# Fitting a nanobody to a DUF559 domain

The site on this DUF559 domain-containing protein from Phascolarctobacterium posed a mixed chemical problem. Hydrophobic helix side chains lay among charged residues and beside a strand, so a binder had to cover nonpolar surface while giving partners to the polar groups it buried.

Target sequence: MFNNLSDRATKNFAKKLRRAMTKQEKHLWYDFLQKHRCKWYKQKPIGKYIADFYCGHVKLIVELDGSQHYEDKHAKYDERRTAYFNDLGITVIRFPNNAIDKNFNSVCDEIEKVVSALELIMKT

Starting nanobody: QLQLVESGGGLVQAGGSMRLSCAASGSIAGYAMGWHRQAPGKQRELVAAILRDSGGYDDSVKGRFTISRDNTKNTVYLQMNSLKVEDTAVYYCARFDFSGRPKTYWGQGTQVTVSS

A model of the two together, with the target as the first chain:
């Protein structure tokens, strides 16, 4: 019974990440990334994971972390996930959901700074 | 409390050369490093960046500037050749932390003045 409940919770979490965006993810996508000068993909499958947002131009993943992602067990999952992407040459940055809610323009500026730096490095 | 301290700026004649250094108080290994500049009345602009051994340059300095790093000394360099009056600016060293929420650490800047 406990294994079945854990499996069902894991599948429900994965379905949420794959099928439906959070309010904060919708805000970032429709109000910034979709309009951005670089091409972005939402919920992009990359290997064994699904990235929240991916920019192929600079090999950059942006992820939004909800309150349920700050527990210690989710921190280990995030470390493995980040290591997997880094091994593929992909940079991963993360923002908490409350930054989207409270400091959206700052988040957008921070993303733009990362994109600009990576563009310069990759030009050669 | 990472600190970045630039040095090597000063006055130089057009066509001349200058080498800037940026000493970090902590490790730079594994981080992207960059040089920005800010001319009077202008926005700060990224002119060179390096990640591992791969460096890139803004078109305005490509072929004239070279960014390099010495991780054992926690130091980043900017070799500037064929300097132009338009290169006059305060030059800032930066370390980019792209792990987790991105953060940039800045130096205090060093003045470069190119006279004709």
């Amino acid at each position: 019974m406990f294994n079945n409940l854990s499996d069902r919770a894991t599948k429900n979490f994965a379905k949420k990440l794959r099928r439906a965006m959070t309010k904060q993810e919708k805000h970032l996508w429709y109000d910034f990334l979709q309009k951005h000068r670089c091409k972005w993909y939402k919920q992009k499958p990359i290997g064994k994971y699904i990235a929240d947002f991916y920019c192929g131009h600079v090999k950059l993943i942006v992820e939004l972390d909800g309150s349920q992602h700050y527990e210690d067990k989710h921190a280990k999952y995030d470390e493995r996930r980040t290591a997997y992407f880094n091994d593929l040459g992909i940079t991963v940055i993360r923002f908490p959901n409350n930054a989207i809610d409270k400091n959206f323009n700052s988040v957008c500026d921070e993303i733009e700074k990362v994109v600009s730096a990576l563009e310069l490095i990759m030009k050669t | 409390q990472l600190q970045l301290v630039e040095s090597g700026g000063g006055l130089v004649q057009a066509g001349g050369s200058m080498r800037l250094s940026c000493a970090a108080s902590g490790s730079i290994a594994g981080y992207a490093m960059g040089w920005h500049r800010q001319a009077p009345g202008k926005q700060r602009e990224l002119v060179a960046a390096i990640l591992r051994d791969s460096g890139g340059y803004d078109d305005s300095v490509k072929g004239r500037f070279t960014i390099s790093r010495d991780n054992t000394k926690n130091t980043v360099y900017l070799q500037m050749n064929s300097l132009k009056v338009e290169d006059t600016a305060v030059y800032y060293c930066a370390r980019f932390d792209f792990s987790g929420r991105p953060k940039t650490y800045w130096g205090q800047g060093t003045q470069v003045t190119v006279s004709s």

All structures, and all verdicts on whether binding rose, fell or held, came from computation rather than measurement. Residues were numbered sequentially along each chain, without an antibody scheme.

Initially, the binder's Leu46, Ala49, Leu51 and Phe96 covered target Ala117, Leu120 and Ile121, while framework Asp59 paired with target Lys123. CDR3 spanned the target's strand around Arg94 and its helix around Val114. Each variant was made from the best design so far, the parent sequence.

## 1. p.Ser54Asp + p.Gly100Asn + p.Arg101Leu

Predicted affinity decreased sharply. CDR3 Gly100 and Arg101 had made backbone hydrogen bonds with target Arg94, and Arg101 a salt bridge with target Glu110, whereas CDR2 Ser54 was peripheral. No reliable pose emerged, leaving the cause unresolved.

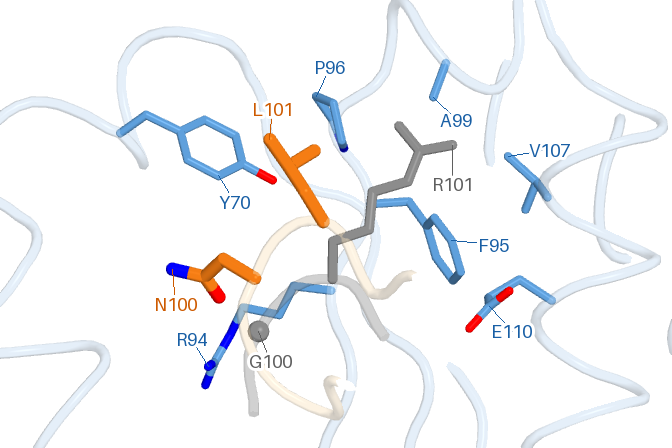
Binder p.Arg101Leu and p.Gly100Asn near target Arg94, Phe95 and Glu110, with old side chains gray, new ones orange and target residues blue. In every panel, a dashed line is a polar contact in that particular model; the text counts only contacts that most of the models share.

## 2. p.Phe98Trp + p.Pro102Ala

The modelled interface deteriorated greatly. In CDR3, Trp98 added target Ile93 and Ala117 to phenylalanine's contacts. Ala102 left target Val114 and bonded to the backbone of target Arg94, while binder Arg101 lost its own backbone bond and salt bridge. A bulkier ring or the loss of proline's rigidity may have rearranged the loop.

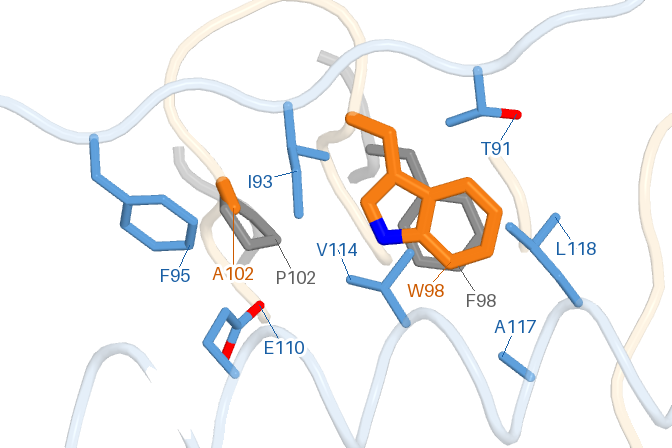
Binder p.Phe98Trp and p.Pro102Ala beside target Ile93, Phe95 and Val114.

## 3. p.Gly55Thr

This substitution was predicted to be very harmful. CDR2 Gly55 had hydrogen-bonded through its backbone to target Thr124, which threonine only grazed. Binder Arg101 also lost its bonds to target Arg94 and Glu110, suggesting that the branched residue's effects spread beyond CDR2.

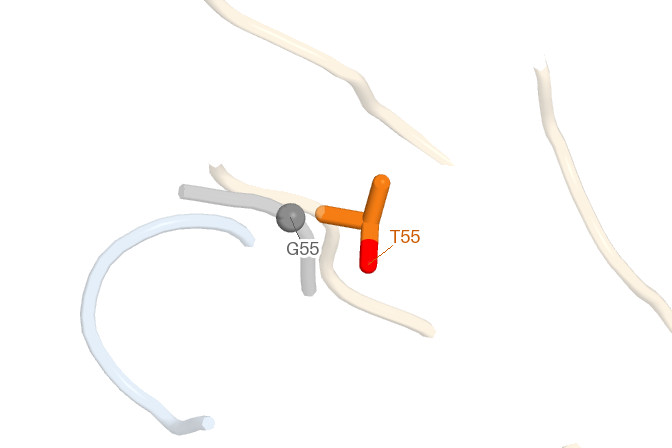
Binder p.Gly55Thr, with no target residue near enough to draw.

## 4. p.Phe98Tyr + p.Arg101Asn + p.Pro102Tyr

A large decrease in predicted affinity followed. The original CDR3 residues had together covered target Thr91, Ile93, Phe95, Val114 and Leu118. The variant could not be placed confidently, so no single substitution could be blamed.

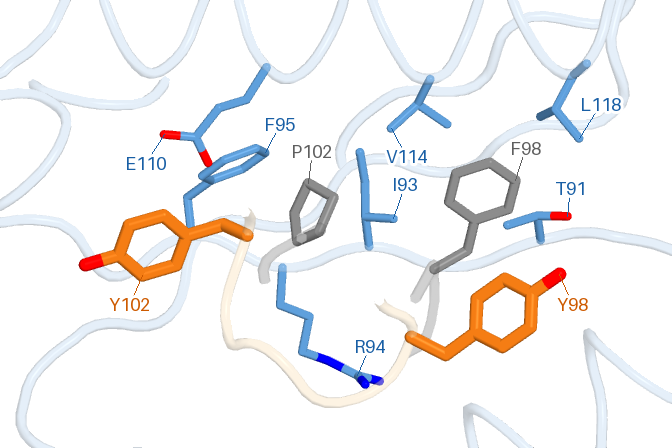
Binder p.Pro102Tyr and p.Phe98Tyr, overlaid on the parent pose near target Ile93, Phe95 and Val114.

## 5. p.Gly56Phe + p.Gly100Ala

The pair was predicted to be severely harmful. Binder Gly56 had skimmed target Leu120, Ile121 and Thr124, and binder Gly100 had bonded to target Arg94. No dependable pose remained, perhaps because one or both loops needed glycine's small size or backbone freedom.

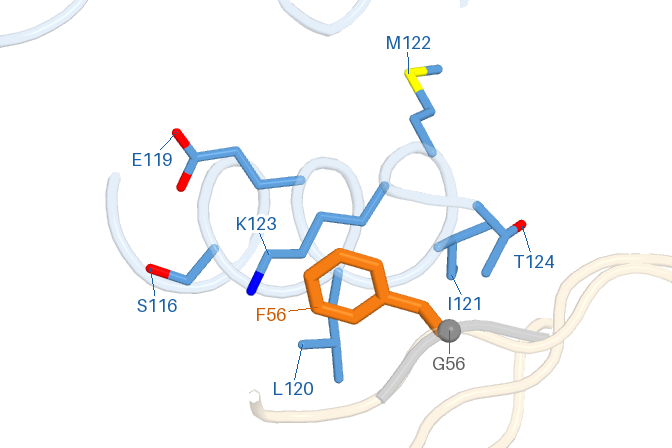
Binder p.Gly56Phe, overlaid on the parent pose near target Leu120, Ile121 and Thr124.

## 6. p.Ser54Gly + p.Phe98Met

The modelled interface improved, and this variant became the parent sequence. Binder Met98 kept target Val114 and Leu118 but released Thr91, while binder Gly54 made no lasting contact. The binder's Leu46, Ala49 and Arg101 gained packing on target Ser116, Leu120 and Pro96, respectively, although its Gly55 and Arg101 lost their backbone bonds. Flexible methionine may have eased the fit against the helix, but neither substitution was tested alone.

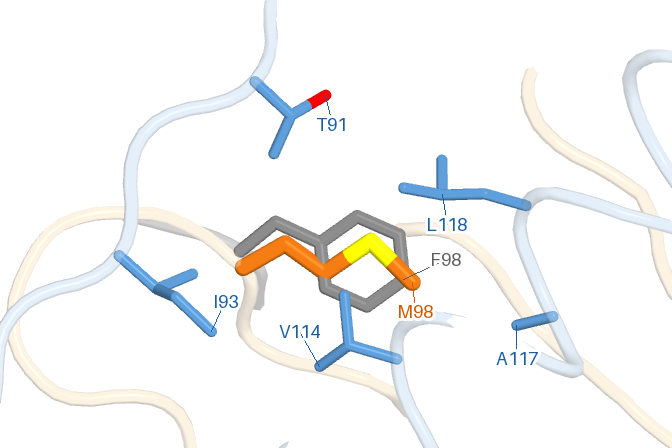
Binder p.Phe98Met beside target Thr91, Val114 and Leu118.

## 7. p.Leu51Tyr + p.Lys103Arg

Predicted affinity decreased steeply. Like their predecessors, CDR2 Tyr51 rested on target Ile121 and CDR3 Arg103 brushed target Glu110. The contacts did not explain the loss.

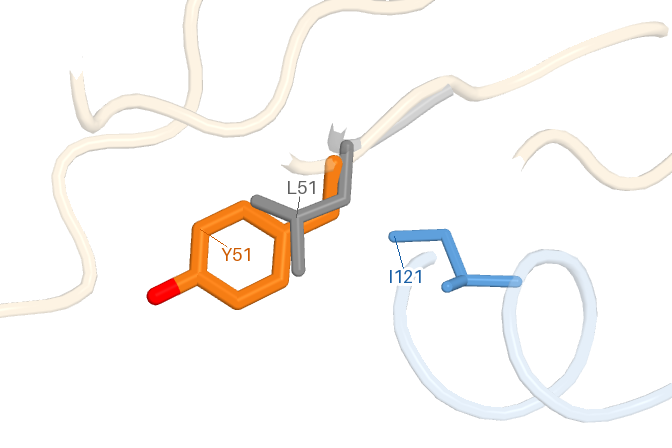
Binder p.Leu51Tyr beside target Ile121.

## 8. p.Gly56Phe + p.Thr104His

Here the modelled interface deteriorated badly. Binder Gly56 had scarcely met target Leu120, but binder Thr104 had hydrogen-bonded to target Glu110 and leaned on Lys113. Histidine may have failed to replace threonine's compact hydroxyl group, although no convincing pose was available to check this.

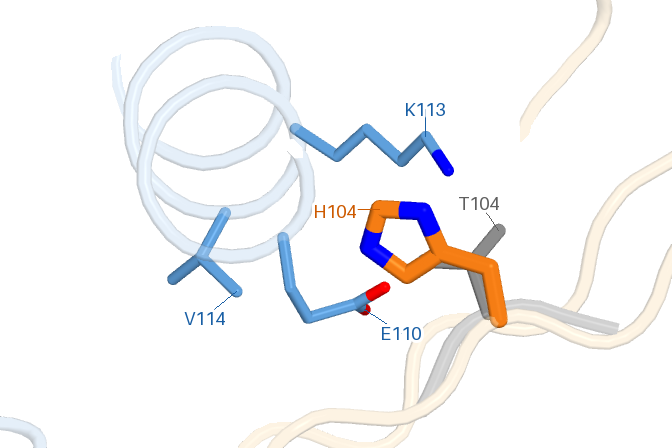
Binder p.Thr104His, overlaid on the parent pose near target Glu110, Lys113 and Val114.

## 9. p.Arg101Tyr

Predicted affinity increased, and the substitution was carried forward. In the parent sequence, CDR3 Arg101 had packed against target Pro96 alone. Tyrosine kept that contact, added target Arg94 and Phe95, and both touched and hydrogen-bonded to target Asp65. Its flat ring plausibly suited the strand surface, with its hydroxyl serving the nearby carboxylate.

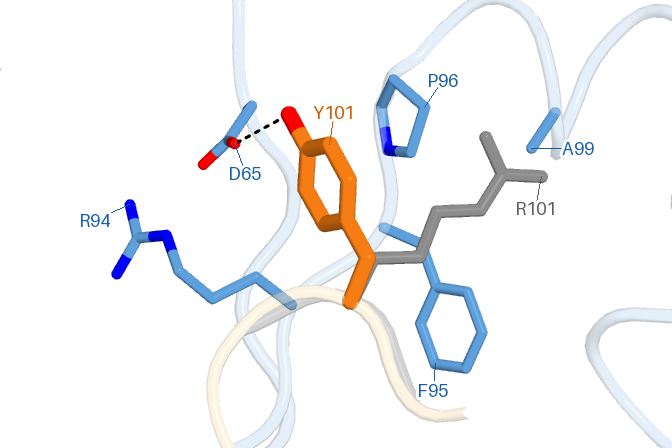
Binder p.Arg101Tyr among target Asp65, Arg94, Phe95 and Pro96.

## 10. p.Gly56Asn + p.Tyr101Ser

These substitutions were predicted to be highly harmful, and no trustworthy pose resulted. Serine was probably too short to reproduce binder Tyr101's contacts with target Asp65 and the strand. Replacing Gly56, beside target Leu120, could also have contributed.

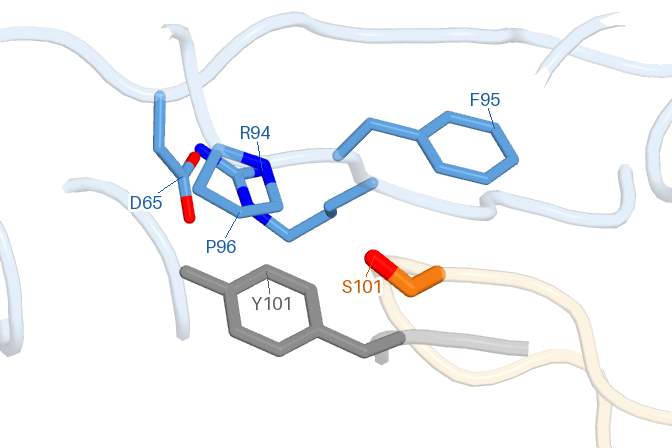
Binder p.Tyr101Ser, overlaid on the parent pose near target Asp65, Arg94, Phe95 and Pro96.

## 11. p.Tyr57Leu + p.Lys103Ser

The modelled interface deteriorated markedly. CDR2 Leu57 kept a glancing contact with target Leu120 but lost one with Lys123, and CDR3 Ser103 preserved the backbone bond to target Glu110. Such small differences left the outcome unexplained.

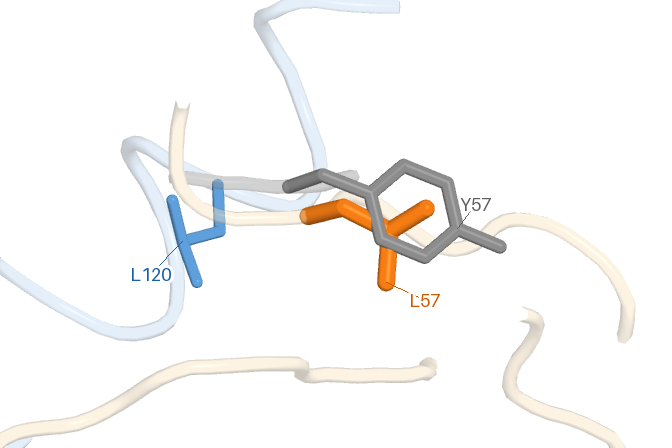
Binder p.Tyr57Leu beside target Leu120.

## 12. p.Gly55Thr + p.Phe96Tyr + p.Met98Lys

Predicted affinity decreased greatly, and the pose became uncertain. Binder Phe96 had covered target Ala117, and binder Met98 had covered target Val114 and Leu118. Added polarity may have suited this nonpolar patch poorly, but p.Gly55Thr had already been unfavorable alone.

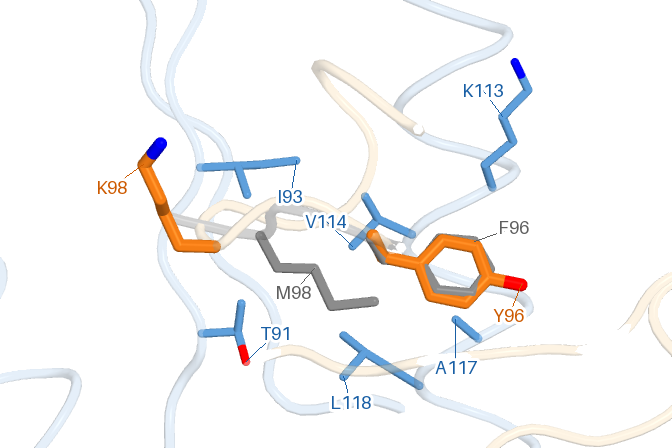
Binder p.Met98Lys and p.Phe96Tyr, overlaid on the parent pose near target Val114, Ala117 and Leu118.

## 13. p.Gly54Thr + p.Lys103His

The combination was predicted to be strongly harmful. Binder Thr54 gained only a faint contact with target Ile121, while binder His103 lacked lysine's backbone bond to target Glu110. That bond may have mattered, though retaining it had not protected variant 11.

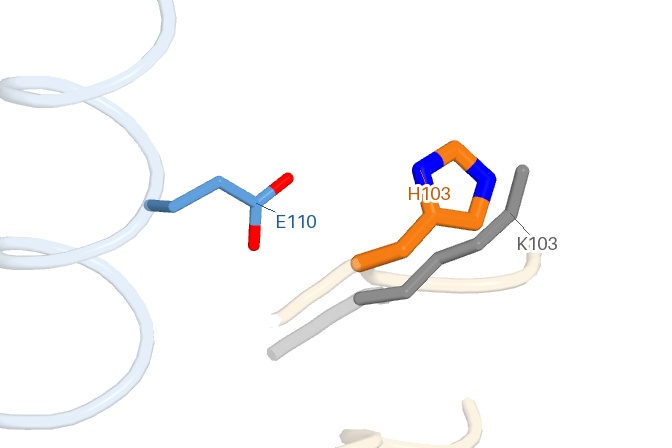
Binder p.Lys103His beside target Glu110.

## 14. p.Met98Lys

Alone, this substitution caused a large decrease in predicted affinity. Methionine had lain against target Val114 and Leu118, whereas lysine yielded no credible pose. In this parent sequence, it probably brought a charge into a hydrophobic patch without compensation.

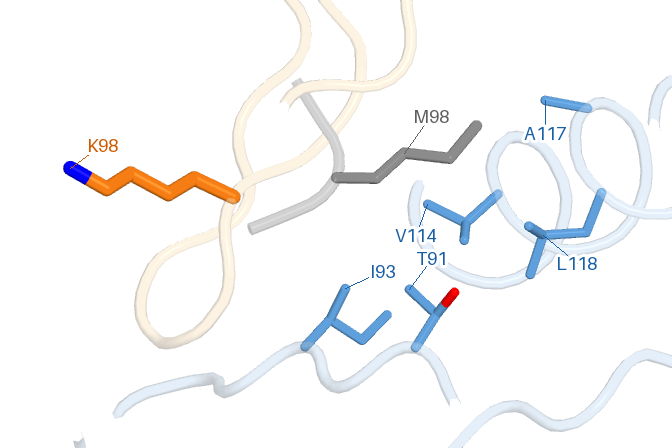
Binder p.Met98Lys near target Ile93, Val114 and Leu118.

## 15. p.Leu51Tyr + p.Gly55Thr + p.Asp97Ser

The modelled interface deteriorated, though less drastically. Binder Thr55 gained a backbone bond to target Thr124, and binder Ser97 just reached target Val114. However, binder Tyr51 only grazed target Ile121, where leucine had packed, and binder Ala49 and Pro102 lost target Leu120 and Glu110, respectively. The lost packing apparently outweighed the gains.

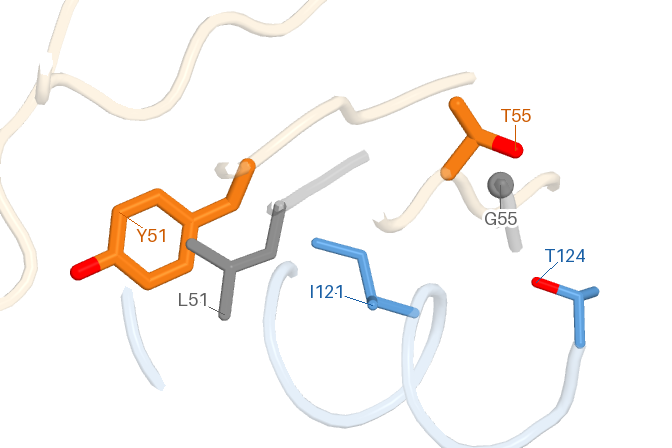
Binder p.Leu51Tyr and p.Gly55Thr near target Ile121 and Thr124.

## 16. p.Ala32Ile + p.Asp97Ser + p.Met98Lys

Predicted affinity increased, and all three substitutions entered the parent sequence. The pose shifted. Binder Lys98 left methionine's hydrophobic partners and formed a backbone bond with target Arg94. CDR1 Ile32 covered target Leu118, whereas alanine had merely brushed Ile121. Binder Asp97 had lacked a stable contact, but Ser97 hydrogen-bonded to target Glu110.

Elsewhere, binder Phe96 gained target Lys113, while binder Leu51 lost target Ile121. Serine may have relieved repulsion between carboxylates, and isoleucine may have taken over part of methionine's role. That would explain why lysine was tolerated here, although the individual contributions were not separated.

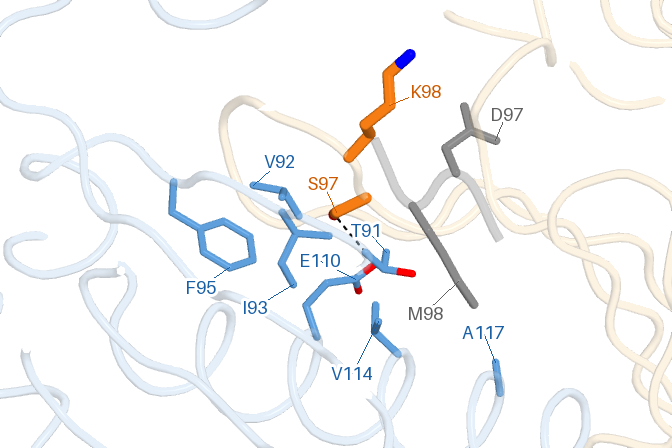
Binder p.Met98Lys and p.Asp97Ser near target Ile93, Glu110 and Val114.

## 17. p.Gly56Met + p.Phe96Lys + p.Pro102Met

The modelled interface deteriorated severely, leaving no reliable pose. Binder Gly56 had been peripheral, but Phe96 had covered target Lys113 and Ala117, and binder Pro102 had nestled among target Phe95, Ala99, Ser106, Val107 and Glu110. Charge repulsion near target Lys113 or a loosened loop could have contributed.

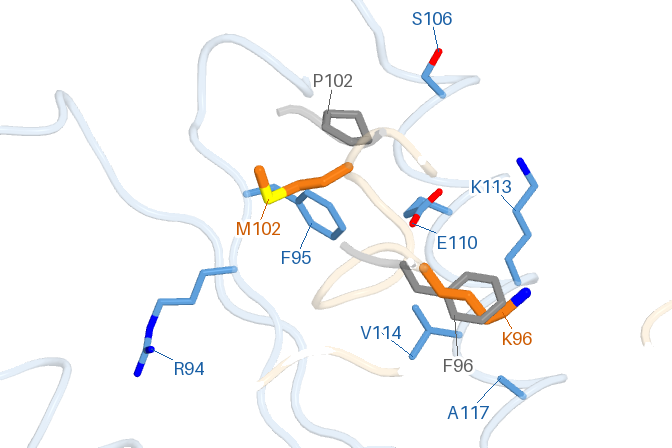
Binder p.Pro102Met and p.Phe96Lys, overlaid on the parent pose near target Phe95, Glu110, Lys113 and Ala117.

## What the predictions favored

Variant 16 was the best overall, with a confidently modelled interface greatly improved over the start. It carried p.Ala32Ile + p.Ser54Gly + p.Asp97Ser + p.Phe98Lys + p.Arg101Tyr.

Final sequence: QLQLVESGGGLVQAGGSMRLSCAASGSIAGYIMGWHRQAPGKQRELVAAILRDGGGYDDSVKGRFTISRDNTKNTVYLQMNSLKVEDTAVYYCARFSKSGYPKTYWGQGTQVTVSS

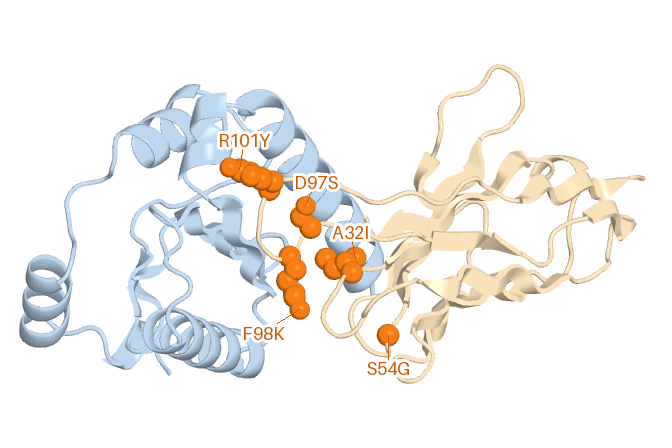
The final complex, with the target pale blue, the binder pale orange and side chains differing from the start as orange spheres.

The predictions favored nonpolar side chains at binder Ile32, Leu46, Ala49 and Phe96 over the target helix from Ala117 to Ile121, flanked by acidic binder Asp59 opposite target Lys123. Small hydroxyl residues, binder Ser97 and Thr104, suited target Glu110. Binder Lys98 and Gly100 met target Arg94 backbone to backbone, with compact Pro102 packed between strand and helix. Aromatic binder Tyr101, the only substitution predicted to be helpful in isolation, finally rested on target Pro96, Asn98 and Ala99.

The predictions disfavored threonine at binder position 55, and lysine at 98 without the accompanying changes at 32 and 97. They also argued against replacing binder Leu51, Gly56, Phe96, Gly100, Pro102 or Lys103, though only through combined substitutions. Overall, they favored keeping the hydrophobic helix face covered and CDR3 shaped to pair with the strand.